Nanobody mutations at an acidic site on a bacterial SDR family oxidoreductase

A helical glutamate, touched by both the CDR2 and CDR3 loops of the starting nanobody, marked the site on this bacterial SDR family NAD(P)-dependent oxidoreductase. Two more glutamates and a glutamine shared its helix, beside strands bearing methionine and alanine. All structures and binding outcomes here came from computation, not experiment.

Target sequence: MTSKKDLDGALAWIDLTGKVAHVTGGAKGIGKGIATALAMAGARVMVSDINLEGAQAVAAEIGGAAMALDVTDRAAVDEAMTQTAEELGSLDILVNNAGVYIGYGGPVEQITDDMWKTL

Starting nanobody: QVQLVESGGGSVQAGGSLRLSCAASGSTLSNRAVGWFRQAPGKEREGVAALYTGTGFIYYADSVKGRFTVSLDNAKNTVYLQMNSLKPEDTALYYCAASPSRRGGLRYPENYDYWGQGTQVTVSA

Structure prediction before any mutation:
């Protein structure tokens, strides 16, 4: 938590405090990078991946939460989104970064790219 | 349908460790909310640490984060609470709870149907 609060000046003008994000495929690579950036901007982040241990490691680094999720399973996706809202209080941002786009509310990568670049 | 039996409570000095066990019988803990709650005298029962076995999501109360670890041993149908760096304010009656399905946030006692009898944890200064 302390390192999360030591935000660099590059993100000082972006404030997602009070927002909740879910990042699929967040255990490594681009997904991890996005989860880290959202957390640095003040969001509460749920990190999901088929690799639960990897998601847990990222969540521990950024002060977020983790769950296992196979995005090709529609019922699992619905449950994951419901659980995110129940446990973190809302679901404001969905980053559909996993290899298959089963997005809640449309093409999330485009929205996330815009948020990332403008934020 | 599910019976829960806690064990491992006791007295310990501040800074010490205890491991609580909750053995479940009558049904497996697969796809269930399971967790640990505590109640100090004069206080409401509060969620300490819980997990949903379907997604692996784990809840920890802020007051125990980094000190307590919840885990599940599927083979023994037993959920554990490893409690490290114990403080006097952790003194409470600790309960194991389970639900037949997840139906809300894991921290809330009203989302659980099955409860153990509790095991006392006392932490002296």

Numbering is sequential along each chain, not by an antibody scheme. The helix carried the target's Glu79, Thr82, Gln83, Glu86 and Glu87, and the strands Met46 and Ala65 to Ala68. Every mutation was made in the nanobody, on the best design so far.

In trial 1, Phe57 to Tyr in CDR2 was predicted to be very harmful. Phenylalanine had rested against the target's Met46, Ala65, Gln83 and Glu87, whereas the variant could not be placed reliably. The contacts did not explain so large an effect from one hydroxyl.

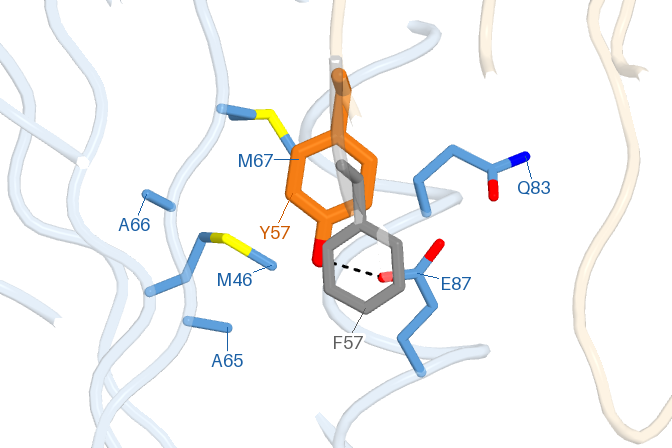
Phe57 to Tyr near target Met46, Ala65, Gln83 and Glu87, with the old side chain gray, the new one orange and target residues blue. Throughout, dashed lines are the polar contacts of just the one model drawn; the discussion ignores those that don't recur across predictions.

Trial 2, Gly105 to Asp in CDR3, sharply decreased predicted affinity. Glycine had grazed the target's Glu86 and Glu87, so an added carboxylate probably met repulsion. No dependable binding mode emerged.

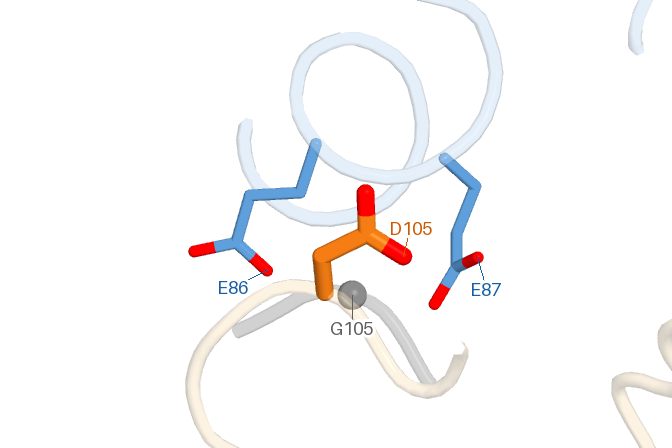
Gly105 to Asp, overlaid on the earlier pose, near target Glu86 and Glu87.

Tyr52 to Gly in CDR2, trial 3, was predicted to destabilize the complex greatly. Tyrosine had lain against the target's Glu79 and hydrogen-bonded to it. Glycine offered no side chain for either role, and the variant's placement was uncertain.

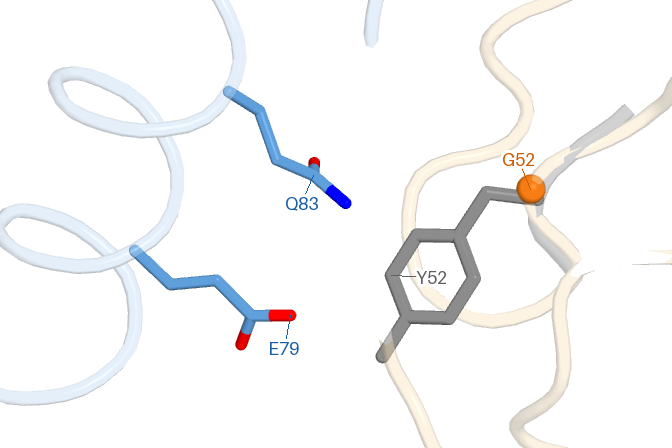
Tyr52 to Gly near target Glu79 and Gln83.

With Arg102 to Lys in CDR3, trial 4 gave what was expected to be a much weaker binder. Arginine had formed salt bridges with the target's Glu79 and Glu86 and leaned on Gln83, while lysine only packed against Glu79. The nanobody's Arg103 picked up Thr82 and a salt bridge to Glu86, but its Leu106 and Arg107 lost contacts with Glu87. Charge alone seemed insufficient without arginine's reach and broad guanidinium group.

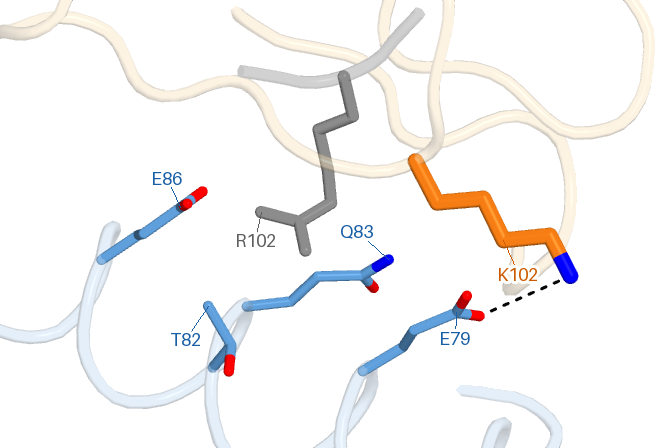
Arg102 to Lys near target Glu79, Thr82, Gln83 and Glu86.

In trial 5, Gly104 to Thr in CDR3 was computed to be highly unfavorable. Glycine had only brushed the target's Glu86 and Glu87, and the variant lacked a credible pose. The loop may have needed glycine's small size or backbone freedom.

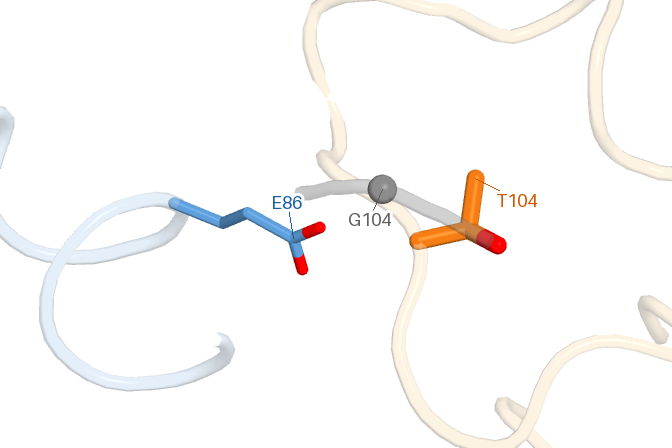
Gly104 to Thr, overlaid on the earlier pose, near target Glu86.

Trial 6, Gly105 to Ala, increased predicted affinity. Where glycine had scarcely reached the helix, alanine packed against the target's Glu87, and the nanobody's Arg107 no longer sat near the like-charged target Arg44. A methyl group plausibly filled a small gap without adding charge. This became the best design so far, and Ala105 was carried forward.

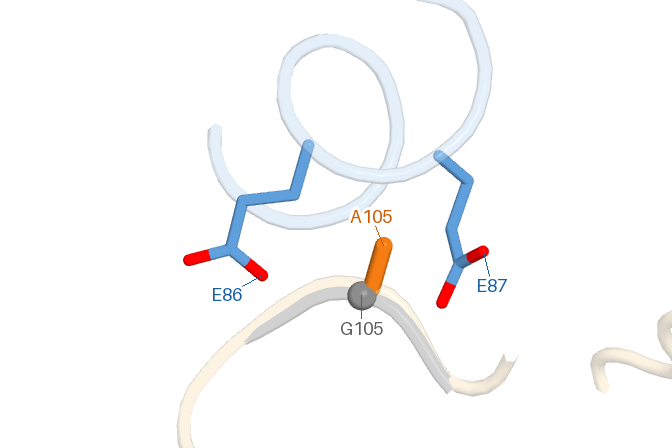
Gly105 to Ala near target Glu86 and Glu87.

Thr55 to Gly in CDR2, trial 7, was predicted to be very harmful. Threonine had made a backbone-to-backbone hydrogen bond with the target's Ala68 and a hydrogen bond to Gln83. The variant had no reliable pose, perhaps because losing the polar side chain also loosened that backbone pairing.

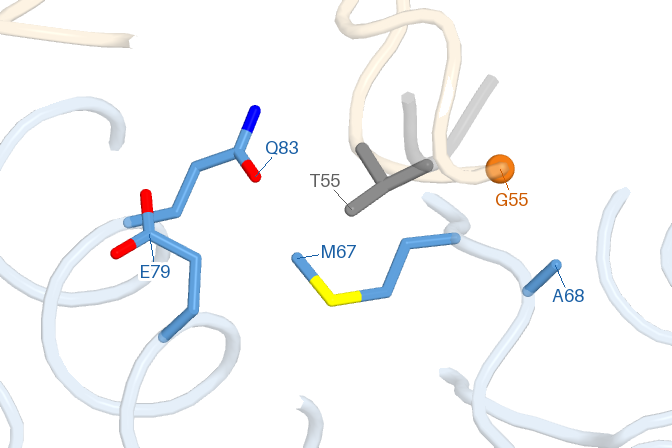
Thr55 to Gly near target Met67, Ala68, Glu79 and Gln83.

Predicted affinity decreased steeply in trial 8, with Leu106 to Asn in CDR3. Leucine had packed against the target's Glu87 and hydrogen-bonded to it through the backbone. The variant could not be positioned with confidence, and a shorter, polar side chain probably covered the glutamate's carbon chain poorly.

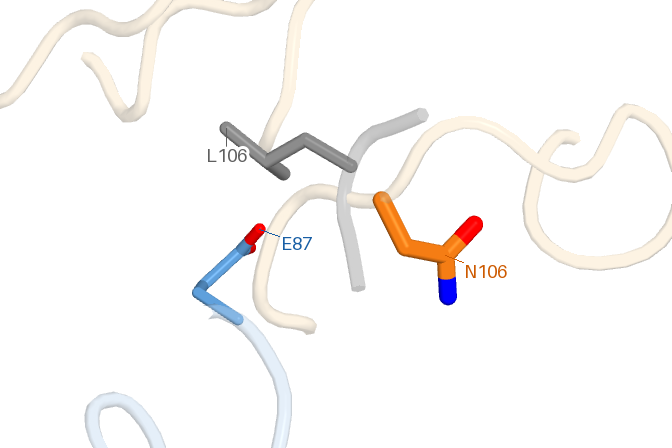
Leu106 to Asn, overlaid on the earlier pose, near target Glu87.

In trial 9, Leu106 to Lys was predicted to destabilize the complex greatly. Lysine kept the backbone bond to the target's Glu87 but lost the packing and formed no salt bridge. The nanobody's Tyr52, Arg103 and Gly104 gained contacts along the helix, while its Arg102 let go of Gln83 and Glu86. Nonpolar packing apparently mattered more here than complementary charge.

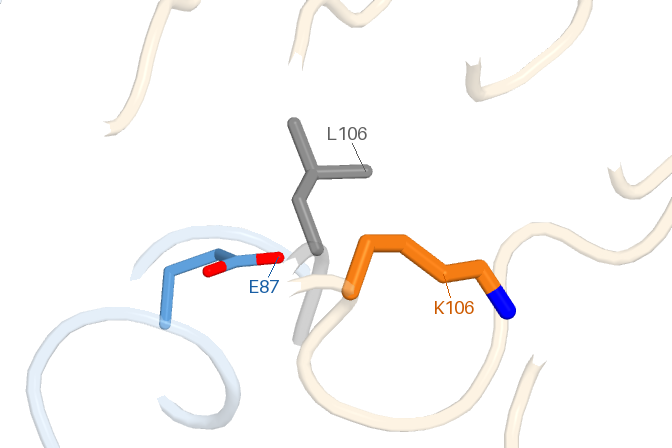
Leu106 to Lys near target Glu87.

Trial 10 repeated Phe57 to Tyr, now alongside Ala105, and the mutation was predicted to be harmless but no improvement. Tyrosine matched phenylalanine's packing on the target's Met46, Ala65, Gln83 and Glu87, with no new hydrogen bond. The contrast with trial 1 suggested that tolerance depended on the rest of the interface. Phe57 was retained.

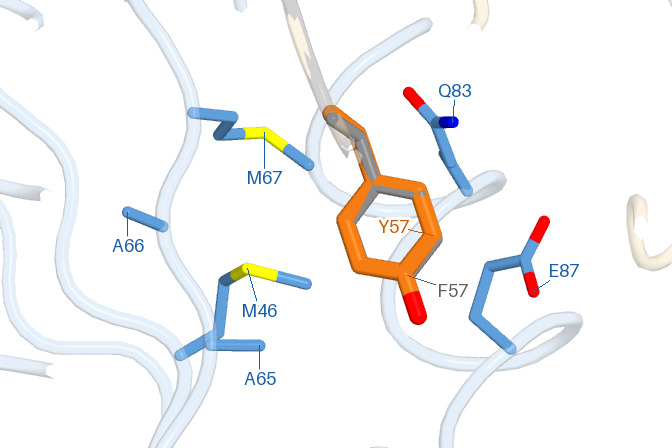
Phe57 to Tyr near target Met46, Ala65, Gln83 and Glu87.

Tyr52 to Phe, in trial 11, was expected to give a far weaker binder. In this background tyrosine only skimmed the target's Gln83, while phenylalanine packed against it. These contacts did not account for the drop, although the result pointed to a role for the hydroxyl.

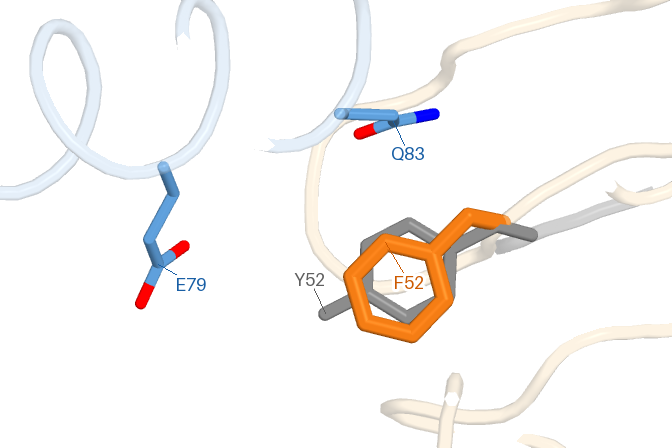
Tyr52 to Phe near target Glu79 and Gln83.

In trial 12, Ala105 to Tyr was computed to be strongly unfavorable. Alanine had fitted against the target's Glu87, but the variant found no convincing pose. The aromatic ring was probably too large for the space.

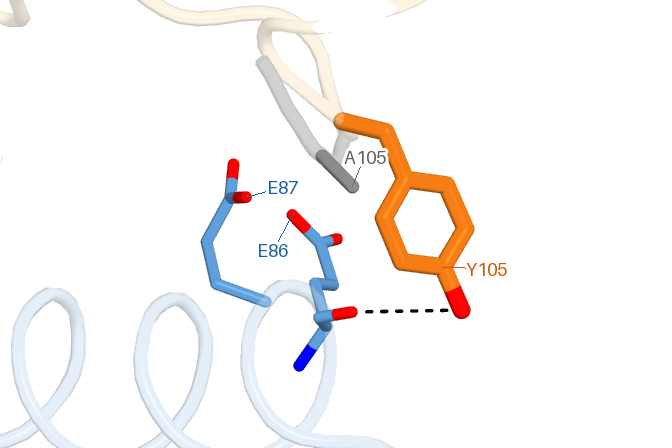
Ala105 to Tyr near target Glu86 and Glu87.

Trial 13, Gly104 to Ala, greatly decreased predicted affinity. Glycine had lightly touched the target's Glu86 and Glu87, and alanine grazed only Glu87. The nanobody shifted, and its Arg102 lost the packing on Gln83 and the salt bridge to Glu86. Together with trial 5, this suggested that even a small side chain disturbed the loop.

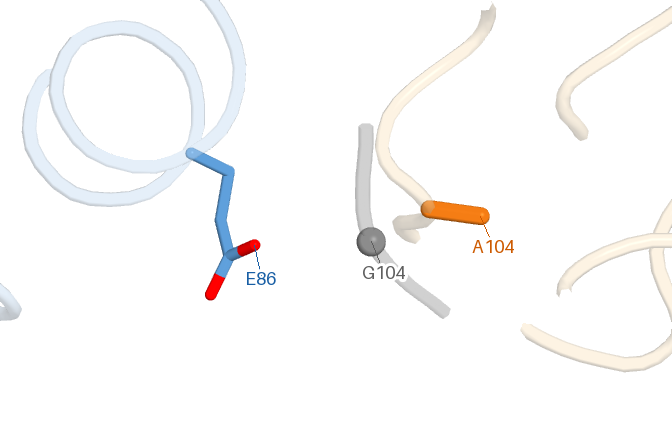
Gly104 to Ala near target Glu86.

Thr55 to Asn, in trial 14, was predicted to stabilize the complex. Asparagine preserved threonine's backbone pairing with the target's Ala68 and the hydrogen bond to Gln83, and added packing against Met67 and Ala68. Its longer, still polar side chain seemed to cover more of the strand. The design with Asn55 and Ala105 became the best so far.

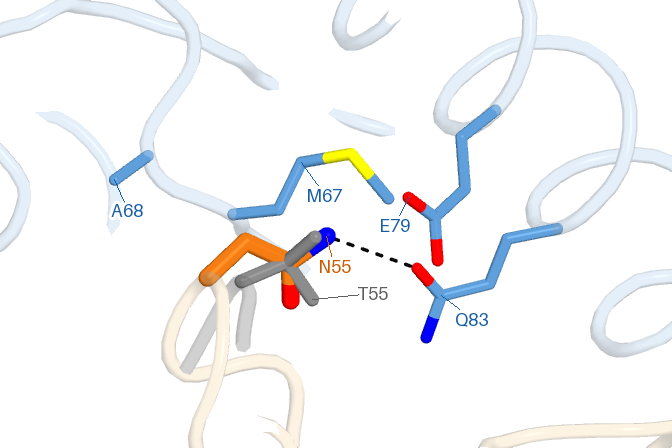
Thr55 to Asn near target Met67, Ala68, Glu79 and Gln83.

In trial 15, Tyr52 to Arg was computed to be unfavorable. Tyrosine had made only glancing contact with the target's Glu79 and Gln83, whereas arginine formed a salt bridge with Glu87. The nanobody's Gly104 gained a backbone hydrogen bond to Glu86, but its Arg102 again lost Gln83 and Glu86. The new ion pair apparently did not repay that loss, and Tyr52 stayed.

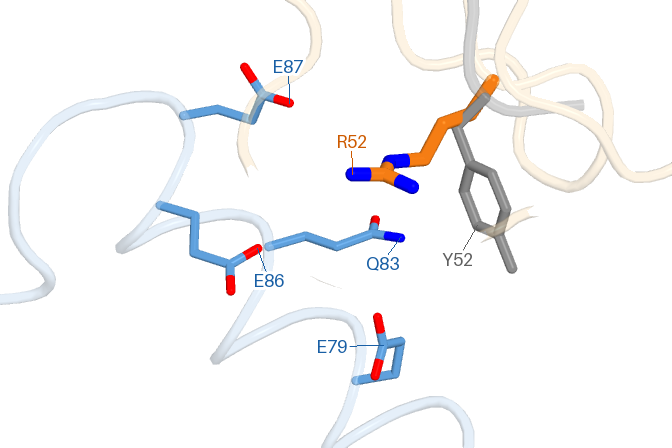
Tyr52 to Arg near target Glu79, Gln83, Glu86 and Glu87.

The best design overall combined Gly105 to Ala with Thr55 to Asn. It was expected to be a much stronger binder than the start, and its interface was modelled with confidence.

Final nanobody: QVQLVESGGGSVQAGGSLRLSCAASGSTLSNRAVGWFRQAPGKEREGVAALYTGNGFIYYADSVKGRFTVSLDNAKNTVYLQMNSLKPEDTALYYCAASPSRRGALRYPENYDYWGQGTQVTVSA

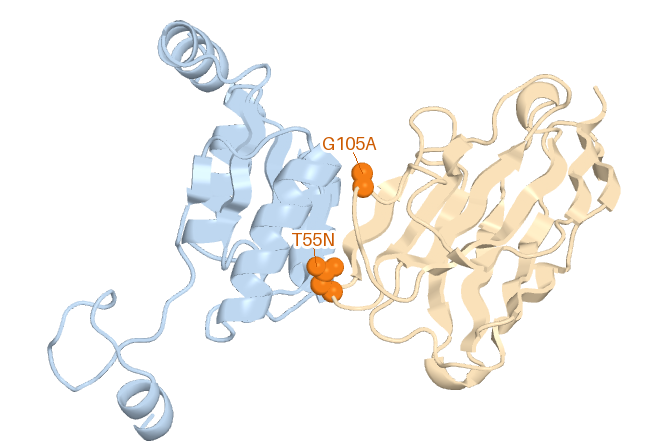
The final complex, with the target pale blue, the nanobody pale orange and the mutated side chains as orange spheres.

The predictions favored a binder that gripped both strand and helix. In CDR2, that meant polar Asn55 pairing with the target's Ala68 and bonding to Gln83, and an aromatic ring at 57 over Met46 and Ala65. In CDR3, it meant Arg102 bridging the target's Glu79 and Glu86, small Ala105 and nonpolar Leu106 against Glu87, and Arg107 forming a salt bridge and a hydrogen bond with that same glutamate. Tyr52 and Gly104 were best left alone despite their slight contacts. The predictions disfavored glycine at 55, lysine at 102, acidic or bulky residues at 105, polar replacements for Leu106, and added positive charge that cost Arg102 its hold on the helix.